A binder for this site on a Clostridium AraC family transcriptional regulator has to solve a problem of mixed chemistry. The largely helical surface interleaves oily and aromatic side chains with charged ones, so covering the former also means accommodating the latter. The starting design is a 65-residue minibinder that meets it with two helices.

Target sequence: MNYDSCIKKSIEYIEHNLNRKIELKDIAQRVFLSKYHFHRVFHAAVGKPVAEYIRNRRLAKAADELLSTDHKIVNIALKYQFSSQESFTKAFKRIYGIPPREFRKNGNNVTMIKSRKKVVHSLSMAA

Starting binder: DKSEEESSKLLIKFIRIQIALEAIIKIALRIARKKGNKEALKLAVELARELQEFSEKVLEKLLKQ

All structures and binding effects here are computed predictions, not measurements. Each candidate is built on the parent sequence, the best design so far, and is carried forward only if it outranks that sequence. Residues belong to the binder unless marked as the target's.

## Candidate 1

Arg16 hydrogen-bonds to the target's Ala45 backbone, and Leu41 rests on target Ile98 and Asn106. Lys9 grazes target Asp4, while Leu43 has no lasting partner. Would K9M/R16K/L41F/L43Y outcompete the parent sequence?

Result: No, it is predicted to lose. Phe41 keeps the leucine's partners, but Lys16 drops the hydrogen bond. Lysine's shorter reach may be responsible, although the mutation is not tested alone.

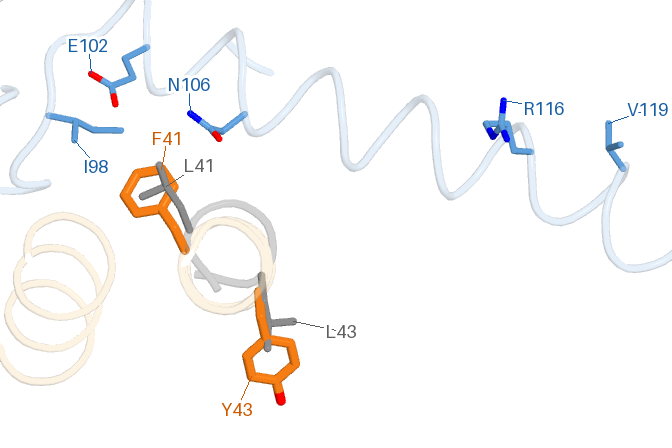
L41F/L43Y near target Ile98, Asn106 and Val119, with old side chains gray, new ones orange and target residues blue. Dashes in these pictures mark polar contacts in a single prediction; the description keeps to bonds found in a majority of the models.

## Candidate 2

Glu5 brushes target Asn2, and Glu50 lies outside the interface. Suppose we swap in E5F/E50D. Would that be an upgrade?

Result: No, the prediction is more of a wash. Phe5 settles against target Asn2, but a polar loop residue probably offers the ring little.

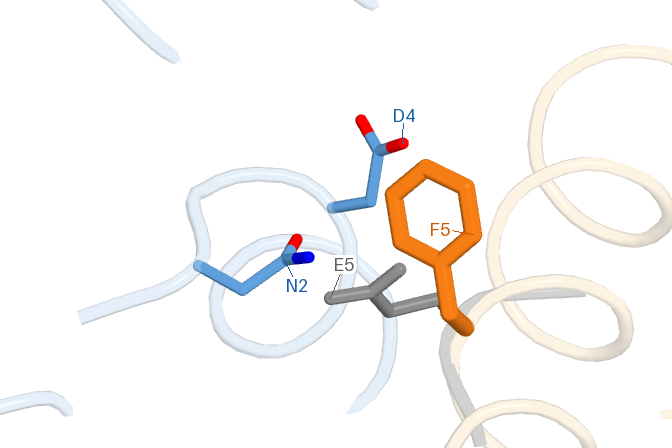
E5F beside target Asn2 and Asp4.

## Candidate 3

Val45, on helix 2, nestles against target Leu67, Phe103 and Asn106; Lys9 skims target Asp4. True or false: K9Y/V45Y would impair recognition?

Result: True, predicted recognition is severely impaired. Tyr9 stays marginal, while Tyr45 meets target Ile98 and Asn106, abandoning target Leu67 and Phe103. The ring may be too bulky for the valine's niche.

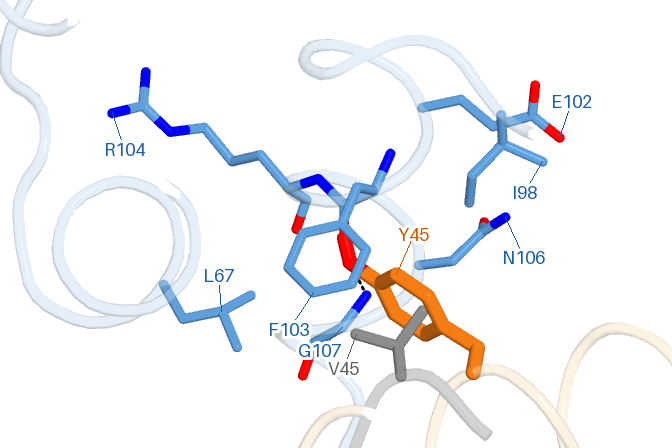
V45Y with target Leu67, Ile98, Phe103 and Asn106.

## Candidate 4

On helix 1, Leu11 touches target Lys8 and Ile11, and Arg16 engages target Ala45 and Val46. What happens to binding with L11F/R16Y?

Result: Predicted binding is roughly unchanged. Both rings keep the old partners, and Tyr16 preserves the backbone hydrogen bond, suggesting that a long donor matters more there than charge.

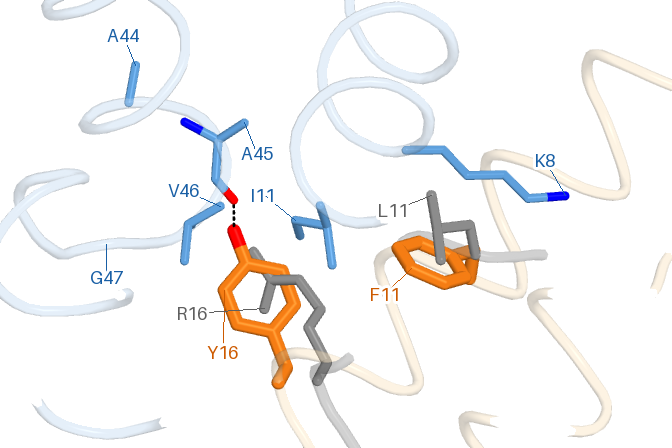
L11F/R16Y with target Lys8, Ile11, Ala45 and Val46.

## Candidate 5

Arg33 hydrogen-bonds to the target's Gly97 backbone, touches its Ile98 and forms a salt bridge with its Glu102. Val45 contacts target Leu67, Phe103 and Asn106. Is R33Y/V45I an upgrade or a downgrade?

Result: A predicted upgrade, and the new parent sequence. Tyr33 lies against target Ile98, Pro99 and Glu102. Ile45 keeps the valine's partners and adds target Gly107, probably because it extends the same branched shape by one carbon. Either mutation could supply the gain.

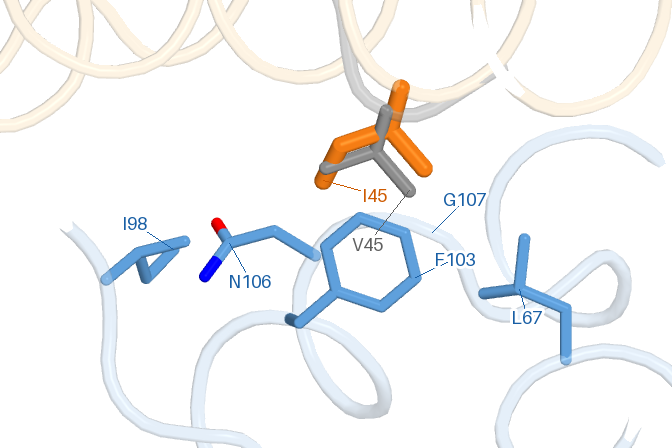
V45I among target Leu67, Phe103, Asn106 and Gly107.

## Candidate 6

Midway along helix 1, Ile19 leans on target Lys48, and Lys26 on target Ile95 and Tyr96. Would I19F/K26G outcompete the parent sequence?

Result: Plausibly not; they are modelled as evenly matched. Phe19 adds target Val46, Tyr53 and Asn56, whereas Gly26 scarcely reaches the surface. Gain and loss may cancel.

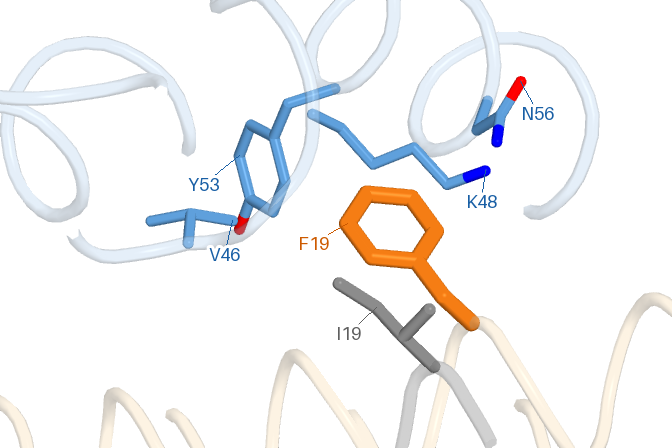
I19F with target Val46, Lys48, Tyr53 and Asn56.

## Candidate 7

Ile15 contacts target Ile11, and Leu29 target Tyr96 and Phe103. On helix 2, Gln52 meets target Ala60, and Leu63 target Glu12 and Glu15. Would swapping in I15N/L29V/Q52D/L63Y be an upgrade?

Result: No, a large predicted downgrade. Asn15 and Val29 lose their former partners, Asp52 hydrogen-bonds to target Tyr96, and Tyr63 moves to target Asp4, Ile7, Lys8 and Ala45. Reduced hydrophobic packing may let the binder shift, but no single cause is isolated.

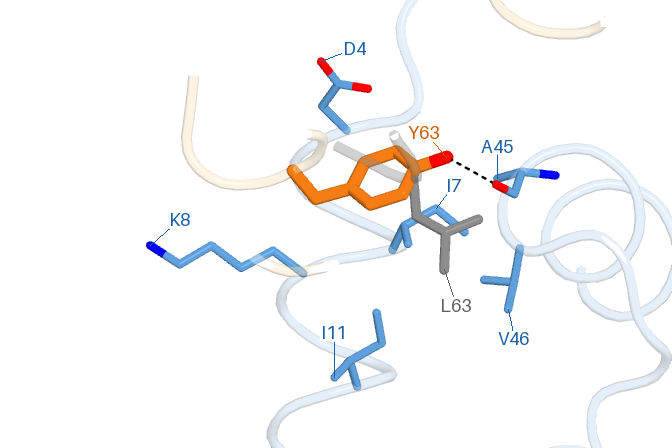
L63Y near target Asp4, Ile7, Lys8 and Ala45, with the old binder overlaid on the new pose.

## Candidate 8

Ile45 sits against target Leu67, Phe103, Asn106 and Gly107, and the backbone of terminal Gln65 hydrogen-bonds to target Lys8. True or false: I45R/Q65N would impair recognition?

Result: True, computed recognition suffers greatly. Arg45 only grazes target Ile98 and Asn106, nearby Leu41 loses its packing, and Asn65 lacks the hydrogen bond. A long, charged side chain probably cannot settle into the isoleucine's oily niche.

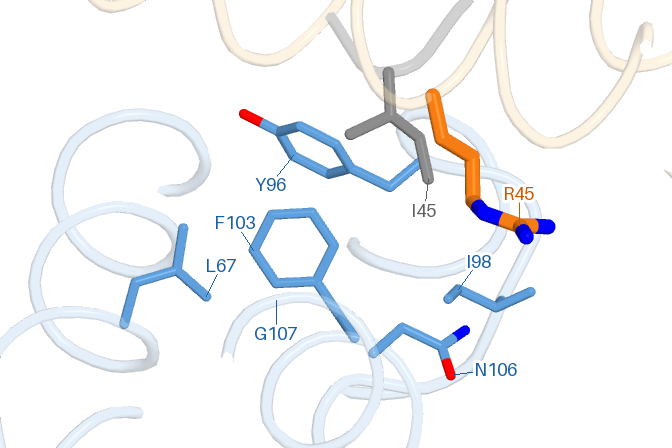
I45R with target Leu67, Ile98, Phe103 and Asn106.

## Candidate 9

Gln52 rests on target Ala60, while Gln65 makes its backbone bond to target Lys8. What happens if we go with Q52N/Q65M?

Result: Little changes in predicted binding. Asn52 hydrogen-bonds to the target's Ala60 backbone and Asp64, while Met65 gives up the terminal bond. The new bonds may simply replace ones made with water.

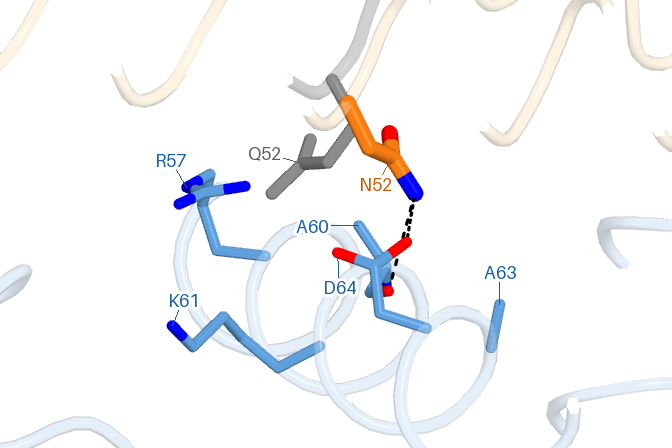
Q52N beside target Arg57, Ala60 and Asp64.

## Candidate 10

Ser8 touches target Asp4 and Lys8. Along helix 2, Gln52 meets target Ala60, Glu56 forms salt bridges with target Arg57 and Lys61, and Leu59 contacts target Glu15. Is S8A/Q52Y/E56D/L59R an upgrade or a downgrade?

Result: A computed upgrade, which becomes the parent sequence. Tyr52 keeps target Ala60 and hydrogen-bonds to target Tyr96. Arg59 forms a salt bridge with target Glu15, despite the positive target Arg57 nearby. Ala8 and Asp56 retain the old contacts, so positions 52 and 59 seem the likelier contributors, though neither is isolated.

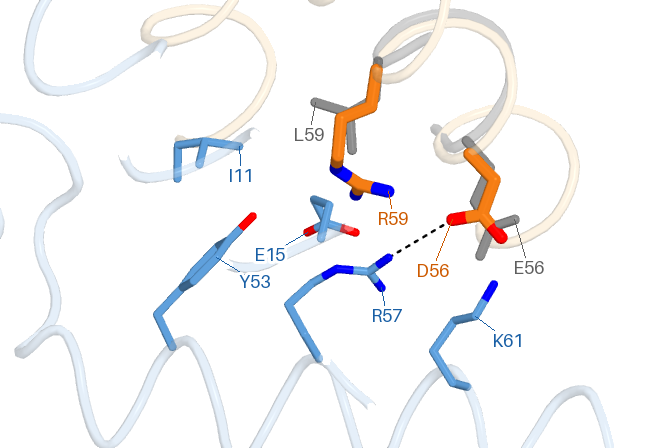
E56D/L59R with target Glu15, Arg57 and Lys61.

## Candidate 11

Ile12 contacts target Asp4, Ile7 and Ala45, and Arg16 bonds to that alanine's backbone. Tyr33 covers target Ile98, Pro99 and Glu102; Asp56 pairs with target Arg57 and Lys61. Would I12K/R16K/Y33R/D56P outcompete the parent sequence?

Result: No, it is expected to lose heavily. Lys12 and Arg33 form salt bridges with target Asp4 and Glu102, respectively, but shed packing. Lys16 loses the hydrogen bond, and Pro56 disengages. These losses probably add up, and proline may also distort helix 2.

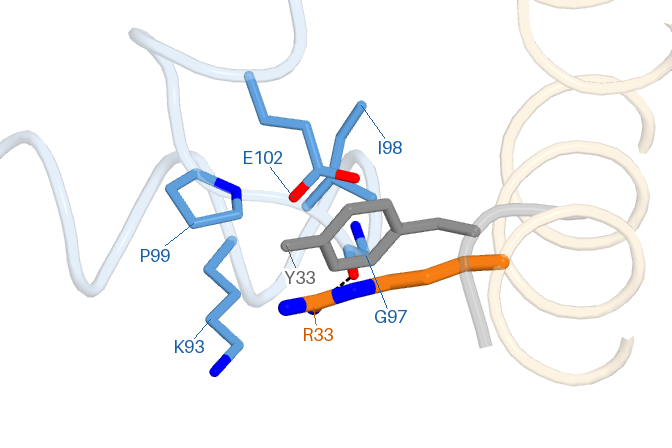
Y33R with target Gly97, Ile98, Pro99 and Glu102.

## Candidate 12

Leu43, Ala44 and Glu46 lack lasting partners, whereas Asp56 bridges to target Arg57 and Lys61. Suppose we introduce L43A/A44S/E46Q/D56A. Is that an upgrade?

Result: No, it is modelled as a wash. None of the new residues holds onto the target. The lost salt bridges therefore seem dispensable, perhaps because water screens them or because alanine compensates by favoring the helix.

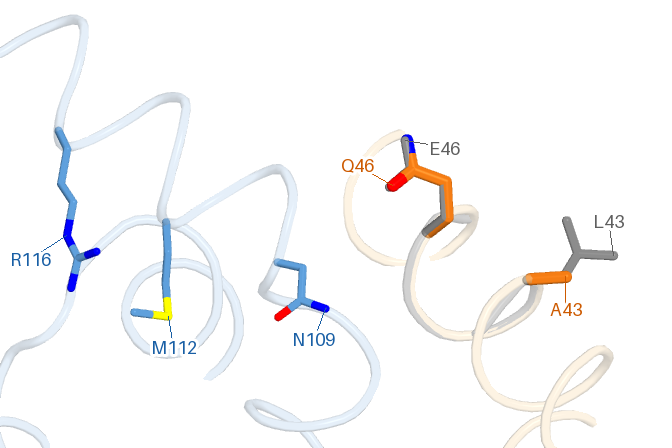
L43A/E46Q with target Asn109, Met112 and Arg116.

## Candidate 13

Glu22 brushes target Ala60 and Tyr96, and Gln65 now only skims target Lys8. True or false: E22D/Q65I would impair recognition?

Result: False; predicted recognition stays steady. The shorter Asp22 falls out of contact and Ile65 remains marginal, suggesting that neither position contributes much.

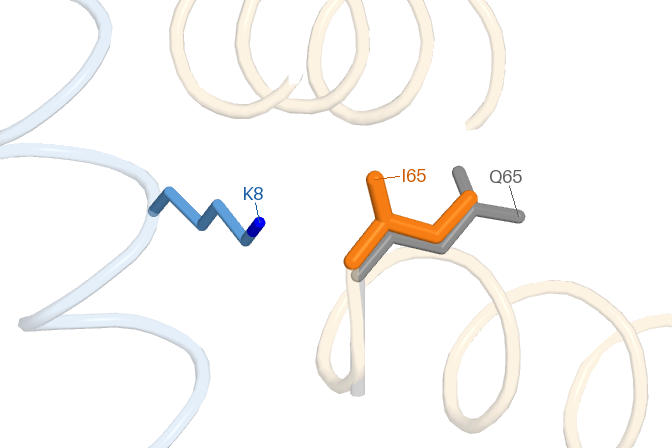
Q65I beside target Lys8.

## Candidate 14

Lys26 lies on target Ile95 and Tyr96, Leu29 on target Tyr96 and Phe103, and Ile45 in the niche by target Leu67. Glu39 has no steady partner. What happens to binding with K26E/L29V/E39Q/I45F?

Result: Predicted binding gets much weaker. Glu26 keeps its packing, but Val29 hardly reaches the target and Phe45 loses target Leu67. One side chain may be too short for this patch and the other too large.

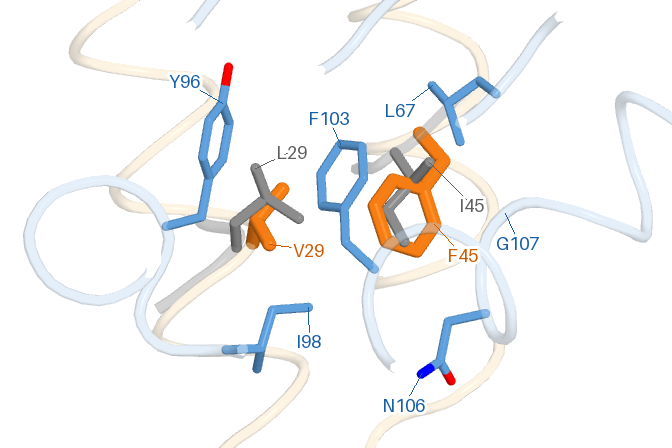
L29V/I45F with target Leu67, Tyr96 and Phe103.

## Candidate 15

Ile45 contacts target Leu67, Phe103, Asn106 and Gly107, while Tyr52 spans target Ala60 and Tyr96. Is I45F/Y52D an upgrade or a downgrade?

Result: A predicted downgrade. Phe45 trades target Leu67 for target Val110. Asp52 loses the tyrosine's contacts and sits near the negative target Asp64. Poor fit and charge repulsion may both contribute.

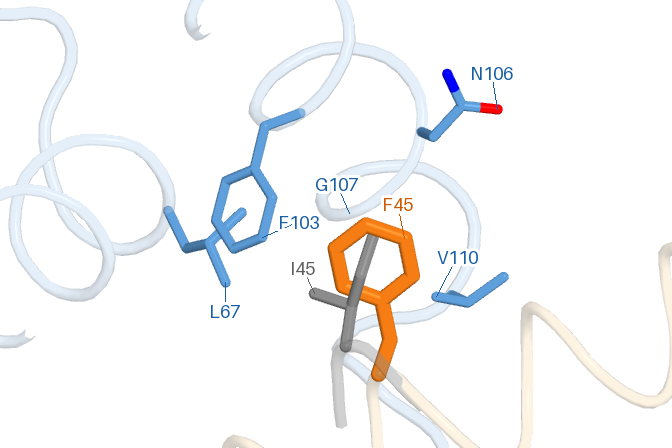
I45F with target Leu67, Phe103 and Val110.

## Candidate 16

On helix 2, Lys38 grazes target Asn106, and Glu46 has no lasting partner. Would K38E/E46L outcompete the parent sequence?

Result: Plausibly not; the predictions look evenly matched. Glu38 is out of contact, and Leu46 reaches target Val110, perhaps too peripheral a partner to matter.

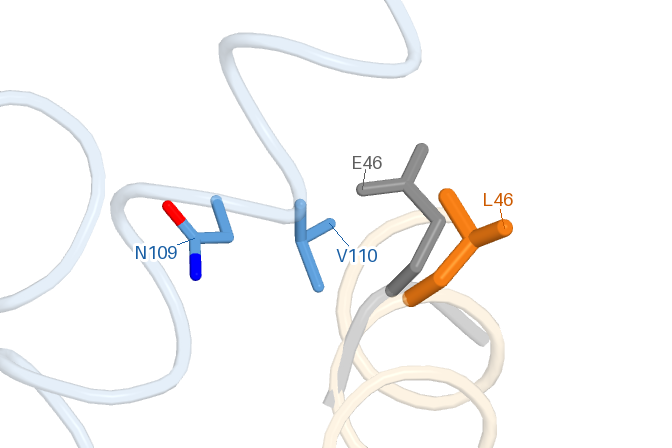
E46L beside target Asn109 and Val110.

## What the target wants

The best design is candidate 10, which carries S8A/R33Y/V45I/Q52Y/E56D/L59R. It is predicted to bind better than the start, with a confidently modelled interface.

Final binder: DKSEEESAKLLIKFIRIQIALEAIIKIALRIAYKKGNKEALKLAIELARELYEFSDKVREKLLKQ

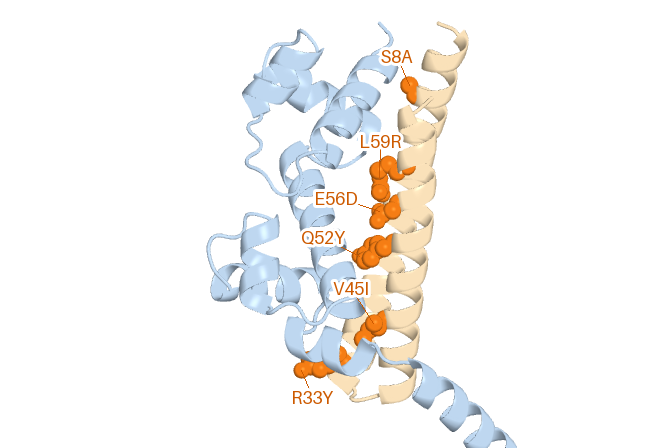
The final complex, with the target pale blue, the binder pale orange and side chains that differ from the start as orange spheres.

The predictions most consistently favor a compact, branched hydrophobic residue at binder position 45, against target Leu67 and Phe103. Nearby, they favor leucine at 29, reaching target Tyr96 and Phe103, and tyrosines at 33, over target Ile98 and Pro99, and at 52, bonded to target Tyr96.

Toward the other end, they favor a hydrophobic residue at 12, a long hydrogen-bond donor at 16 for the target's Ala45 backbone, and arginine at 59 opposite target Glu15. Positions 22, 43, 46, 50 and 65 appear tolerant, and the charge at 56 seems optional.

The predictions argue against aromatic residues or arginine at 45, valine at 29, aspartate at 52, lysine at 12 or 16, and proline at 56. Because every candidate combines mutations, each preference is an inference. Together they favor side chains sized to the target's hydrophobic patches, with polar bonds that leave this packing intact.